# A nanobody against a Streptomyces DUF2690 protein

The surface this nanobody covers is a patch of strands bordered by loops, on a DUF2690 domain-containing protein from Streptomyces. One loop offers small and polar side chains, while the neighbouring stretch presents cysteines, a tryptophan and a lysine. All structures and binding effects here are computed predictions, not experimental findings.

Target: MRMISTAVATLALAASSLIPATHTTAPHTSAKAPLPTCKGLTCNGLTPEEGGCADNADTLDSRTLGSARVELRYKAACRAAWVRVHGPVGTVGTVANTANPQNTYETRIDRGSDAHSRMVNDMDLKAAACMTVPGAGTVCTDWK

Starting nanobody: EVQLVESGGGLVQAGGSLRLSCVASGINVETALLAWYRQPPGNERDWVATIWYDITDVADSVKGRFTVSRDNAKNTLYLQMNSLEPEDTATYYCWDEFSKIWGQGTLVTVSS

Numbering is sequential along each chain, with no antibody scheme applied. Each mutant is built from, and compared with, the current lead, initially the starting nanobody.

## The face around target Trp143

What happens with L33M/D57S, in CDR1 and CDR2? Predicted affinity decreases sharply. Binder Leu33 rests against target Gln102 and Trp143, while binder Asp57 touches Trp143 and forms a salt bridge with target Lys126. Serine cannot supply that charge, but the mutant has no reliable pose, so neither edit can be singled out.

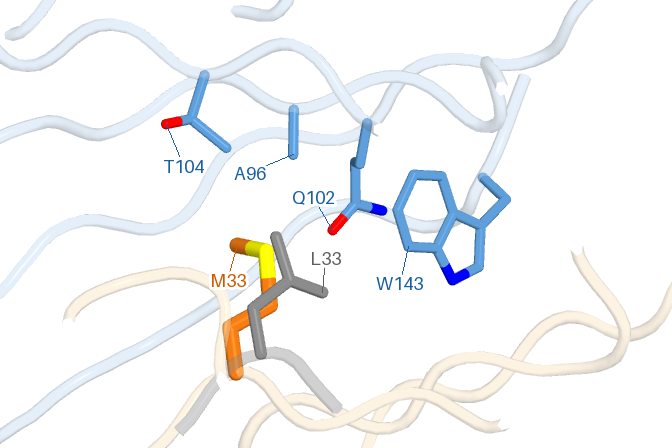
L33M near target Gln102 and Trp143, with the old side chain gray, the new one orange and target residues blue. Only one of the repeated predictions is pictured each time, with dashes for its possible hydrogen bonds; the text counts only contacts that most of the models share.

How does L33I/W95Y, in CDR1 and CDR3, fare? The decrease in predicted affinity is large, and again no convincing complex emerges. Isoleucine moves the branch of binder Leu33 closer to the backbone, and tyrosine shrinks the ring that binder Trp95 lays against target Pro101. Either could spoil the fit.

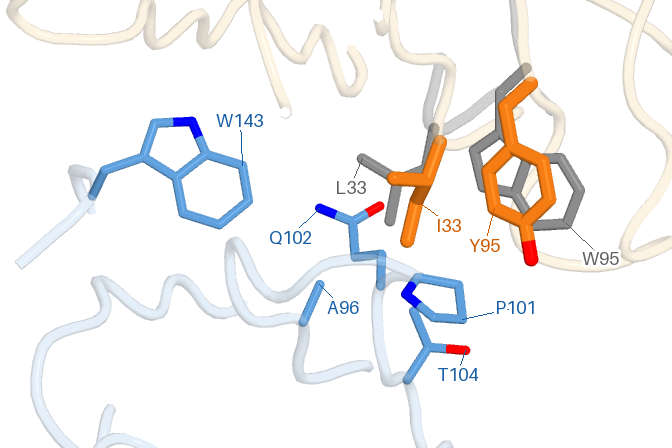
L33I/W95Y beside target Pro101, Gln102 and Trp143.

And W52T/T56L, both in CDR2? Predicted affinity falls steeply, leaving no dependable pose. Binder Trp52 spreads across target Thr94, Ala96, Ala129, Cys130 and Trp143, whereas binder Thr56 only grazes Trp143. Losing the broad ring is the likelier cause, though the edits are not separated.

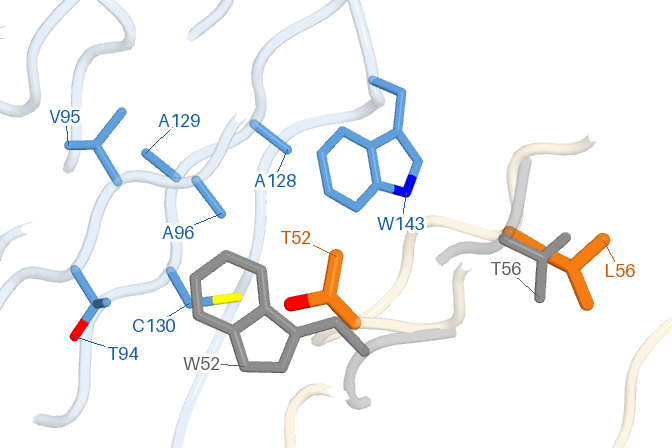
W52T/T56L laid onto the earlier pose, near target Thr94, Ala96, Cys130 and Trp143.

What does I55F do in the same loop? It causes a large decrease in predicted affinity. Binder Ile55 nestles against target Cys140 and Trp143, and with phenylalanine the model cannot place the nanobody with confidence. Both side chains are hydrophobic, so shape probably matters here.

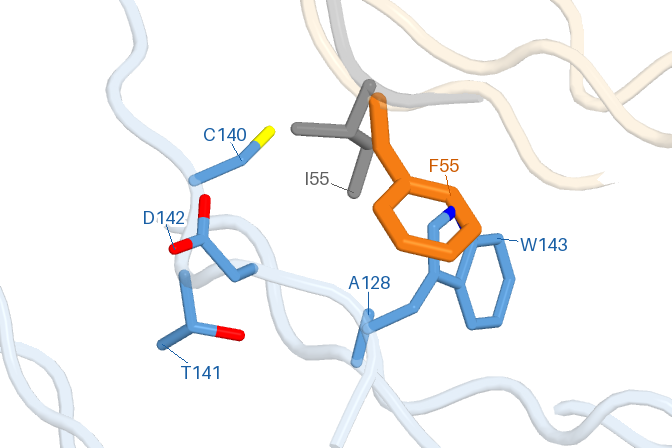
I55F laid onto the earlier pose, beside target Cys140, Thr141 and Trp143.

## Around target Gln102

What comes of A35T/F98R, in CDR1 and CDR3? Predicted affinity decreases. Binder Ala35 hardly reaches target Gln102, and threonine adds a hydrogen bond to it. Meanwhile binder Phe98 gives up its packing on target Thr104 for an arginine with no lasting contact. A new hydrogen bond does not guarantee a net gain.

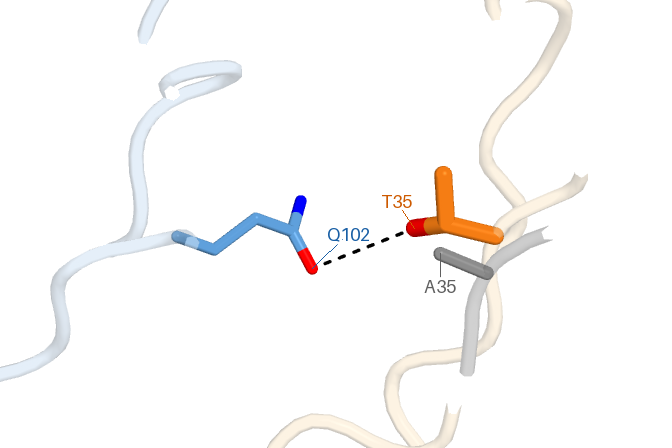
A35T next to target Gln102.

How about E97V, in CDR3? Predicted affinity increases, and this mutant becomes the current lead. Binder Glu97 lies against target Gln102 and Thr104; valine keeps only Gln102, and binder Leu33 loses touch with that glutamine. The contacts do not explain the gain, but removing a partly buried charge that has no salt bridge could.

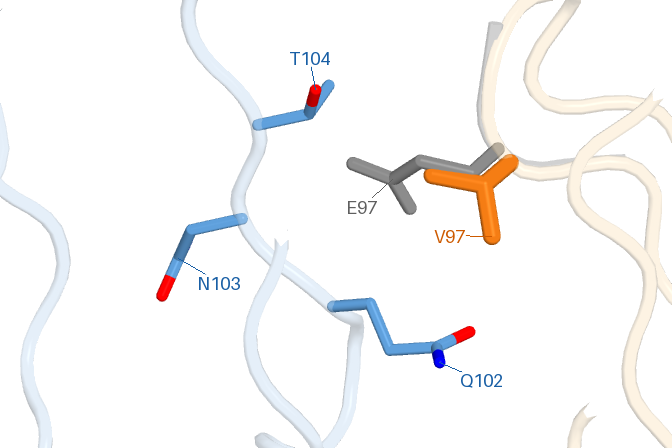
E97V near target Gln102, Asn103 and Thr104.

What follows from V97T/F98K? Predicted affinity increases again, and both edits are carried forward. Threonine is about valine's size, but hydrogen-bonds to target Gln102 and also packs against Asn103 and Thr104. Binder Lys98 has no regular partner, where Phe98 in the preceding lead touched target Thr94 and Thr104.

Elsewhere, binder Leu33 reaches target Ala96, and binder Tyr37 gains packing on Pro101 and a hydrogen bond to the Gln102 backbone. Thr97 looks like the useful edit, but it is never tested alone.

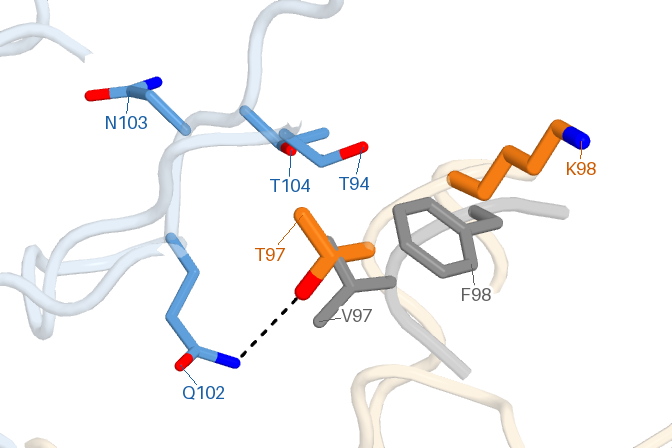
V97T/F98K with target Thr94, Gln102, Asn103 and Thr104.

Back in CDR1, what is the effect of A35Y? A decrease in predicted affinity. Unlike alanine, tyrosine packs against target Gln102 and hydrogen-bonds to the backbone of target Asn97. However, the recently gained contacts of binder Leu33 and Tyr37 disappear, suggesting that the ring displaces its neighbours.

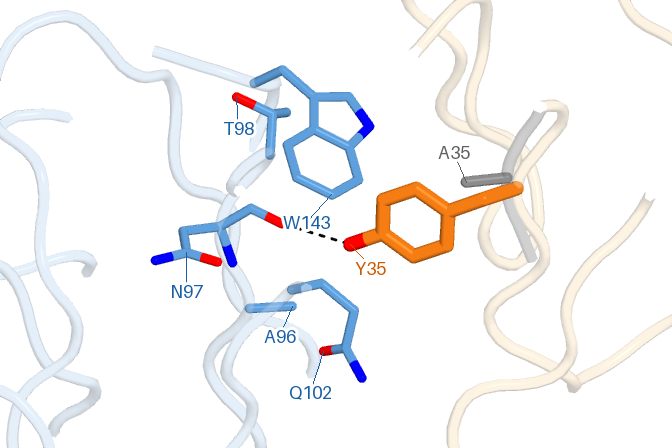
A35Y among target Asn97, Thr98 and Gln102.

Where does T97K take the design? Predicted affinity decreases greatly, and no credible pose is found. Binder Thr97 fits against target Gln102 through Thr104, hydrogen-bonding to the glutamine. Given the earlier result with glutamate, this site seems to prefer short, neutral side chains to long ones of either charge.

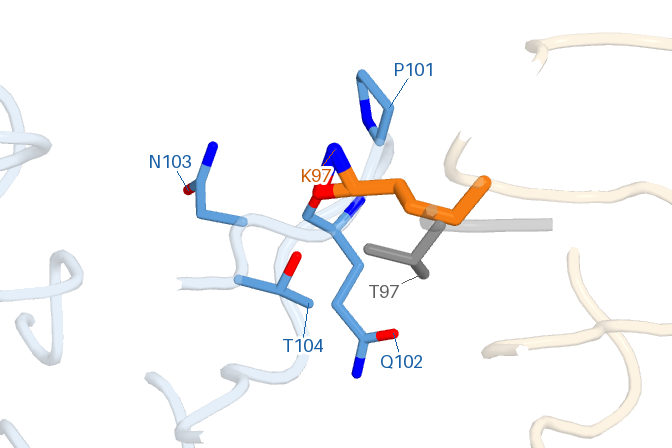
T97K beside target Gln102, Asn103 and Thr104.

## Across the strands and their flanking loops

What does I55V change? It brings a steep drop in predicted affinity. In the current lead, binder Ile55 touches target Cys140, Thr141 and Trp143, while valine reaches only Trp143. Being a single carbon shorter apparently leaves it unable to fill the site.

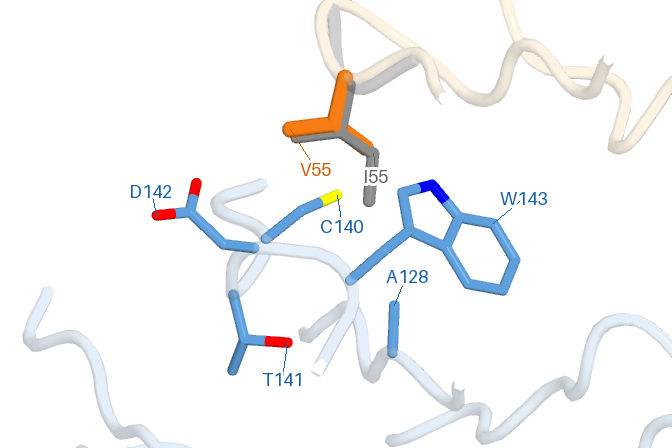
I55V near target Cys140, Thr141 and Trp143.

How does A35F compare with the current lead? Predicted affinity decreases. Phenylalanine packs on target Thr98 and Gln102, well beyond alanine's reach, yet binder Leu33 and Tyr37 lose the same contacts as with tyrosine. That implicates bulk more than the hydroxyl.

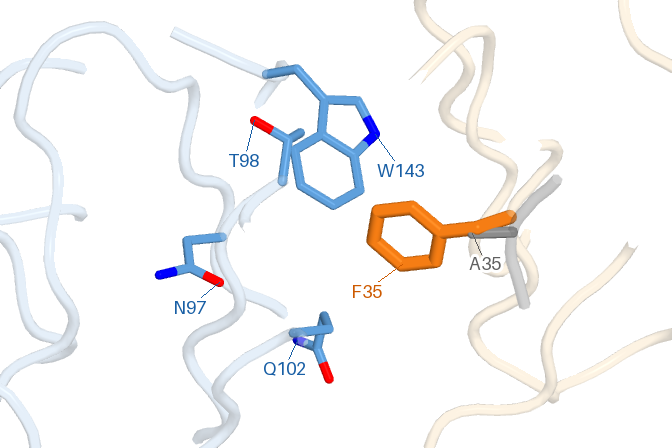
A35F with target Asn97, Thr98 and Gln102.

And W52Y? Predicted affinity is essentially unchanged, so the current lead keeps tryptophan. Tyrosine retains target Ala96, Cys130 and Trp143 and hydrogen-bonds to Thr94, but gives up Val95, Ala128 and Ala129. Binder Tyr37 shifts from target Ala99 through Pro101 toward Gln102, and binder Trp47 picks up Ala99. These exchanges may offset the smaller ring.

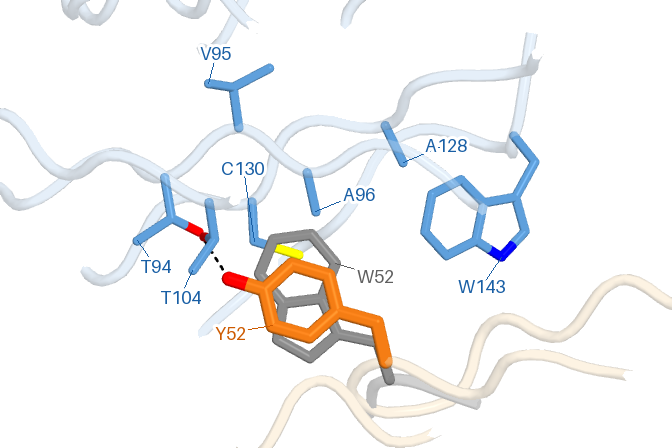
W52Y over target Thr94, Ala96, Cys130 and Trp143.

What results from D57E? Predicted affinity increases, and the edit joins the current lead. Like aspartate, glutamate packs on target Lys126 and Trp143 and forms the salt bridge to Lys126. The contacts alone do not account for the gain; the extra methylene may let the charges meet with less strain.

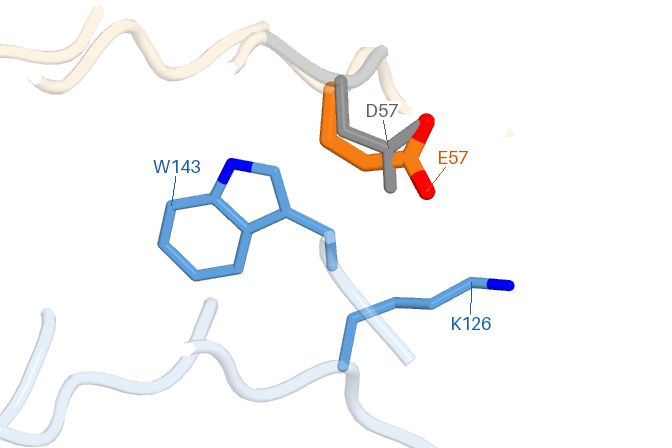
D57E beside target Lys126 and Trp143.

How does I55Y behave? There is a large decrease in predicted affinity. Tyrosine keeps target Trp143 but loses Cys140 and Thr141. Binder Leu33 also leaves Trp143, Trp47 leaves target Thr98, and Tyr37 loses its hydrogen bond to the Ala99 backbone. A new salt bridge from binder Lys98 to target Glu106 does not compensate. The ring seems to push the nanobody into a different position.

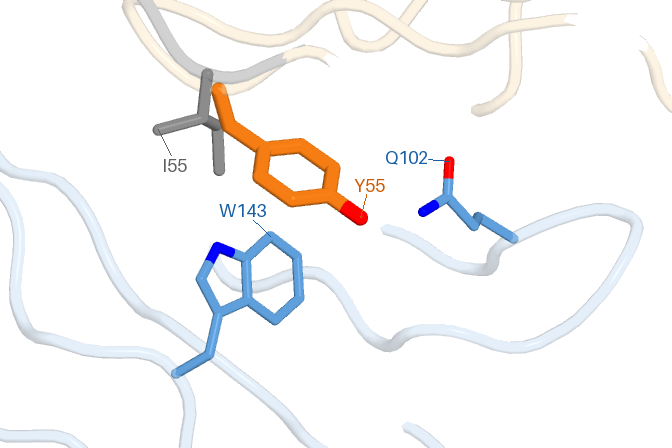
I55Y with the old binder laid onto the new pose, near target Gln102 and Trp143.

What about L34Y/E57D? Predicted affinity decreases markedly. Binder Leu34 has no consistent target contact, and tyrosine merely brushes target Gln102. Aspartate keeps the Lys126 salt bridge, but binder Trp47 loses a backbone hydrogen bond to target Asn100. Undoing D57E probably costs something, and Tyr34 may add to that by disturbing the nanobody's own packing.

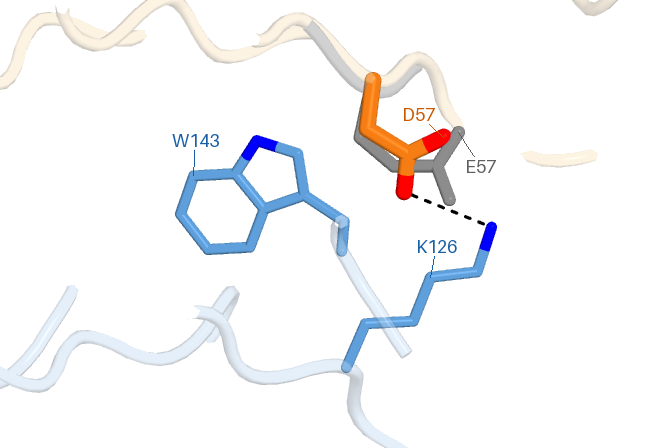
E57D next to target Lys126 and Trp143.

What does L33N/T56K do? Predicted affinity stays about level, and neither edit is kept. Binder Leu33 packs on target Ala96 and Trp143, whereas asparagine only skims them and Gln102. Lys56, like threonine, scarcely meets Trp143. Either the leucine's packing is dispensable or the two edits offset each other.

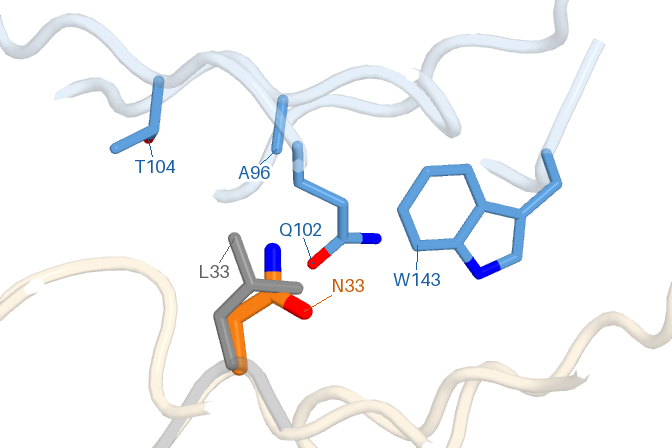
L33N near target Ala96, Gln102 and Trp143.

## The whole interface

The best design carries D57E/E97T/F98K. Its predicted affinity is far higher than the starting nanobody's, and its interface is modelled with confidence.

Final nanobody: EVQLVESGGGLVQAGGSLRLSCVASGINVETALLAWYRQPPGNERDWVATIWYDITEVADSVKGRFTVSRDNAKNTLYLQMNSLEPEDTATYYCWDTKSKIWGQGTLVTVSS

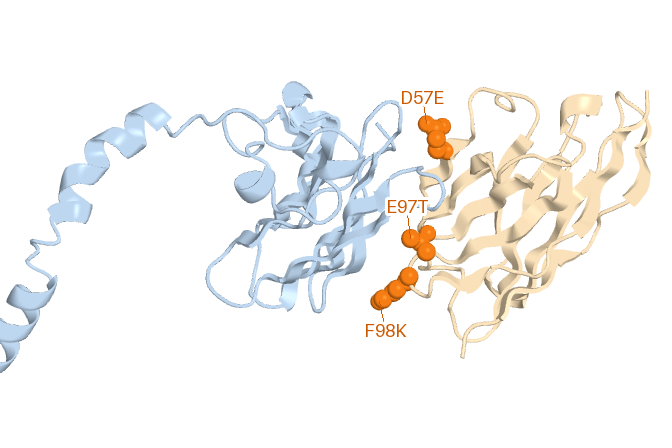
The final complex, with the target pale blue, the binder pale orange and side chains that differ from the start as orange spheres.

Around target Trp143, the predictions favor an aromatic at binder position 52, either tryptophan or tyrosine, and isoleucine at 55, where both valine and aromatic rings are costly. Glutamate is preferred over aspartate at 57, facing target Lys126. Binder Tyr53, never edited, covers target Cys130, Thr138 and Cys140.

Around target Gln102, they favor a short, neutral residue at binder position 97, best seen as threonine paired with Lys98. Binder Tyr37, Trp47, Thr50 and Trp95 hold this loop through packing and hydrogen bonds, though none is tested alone. The predictions argue against long, charged side chains at 97, and against replacing binder Ala35 with a ring, which gains contacts at its neighbours' expense.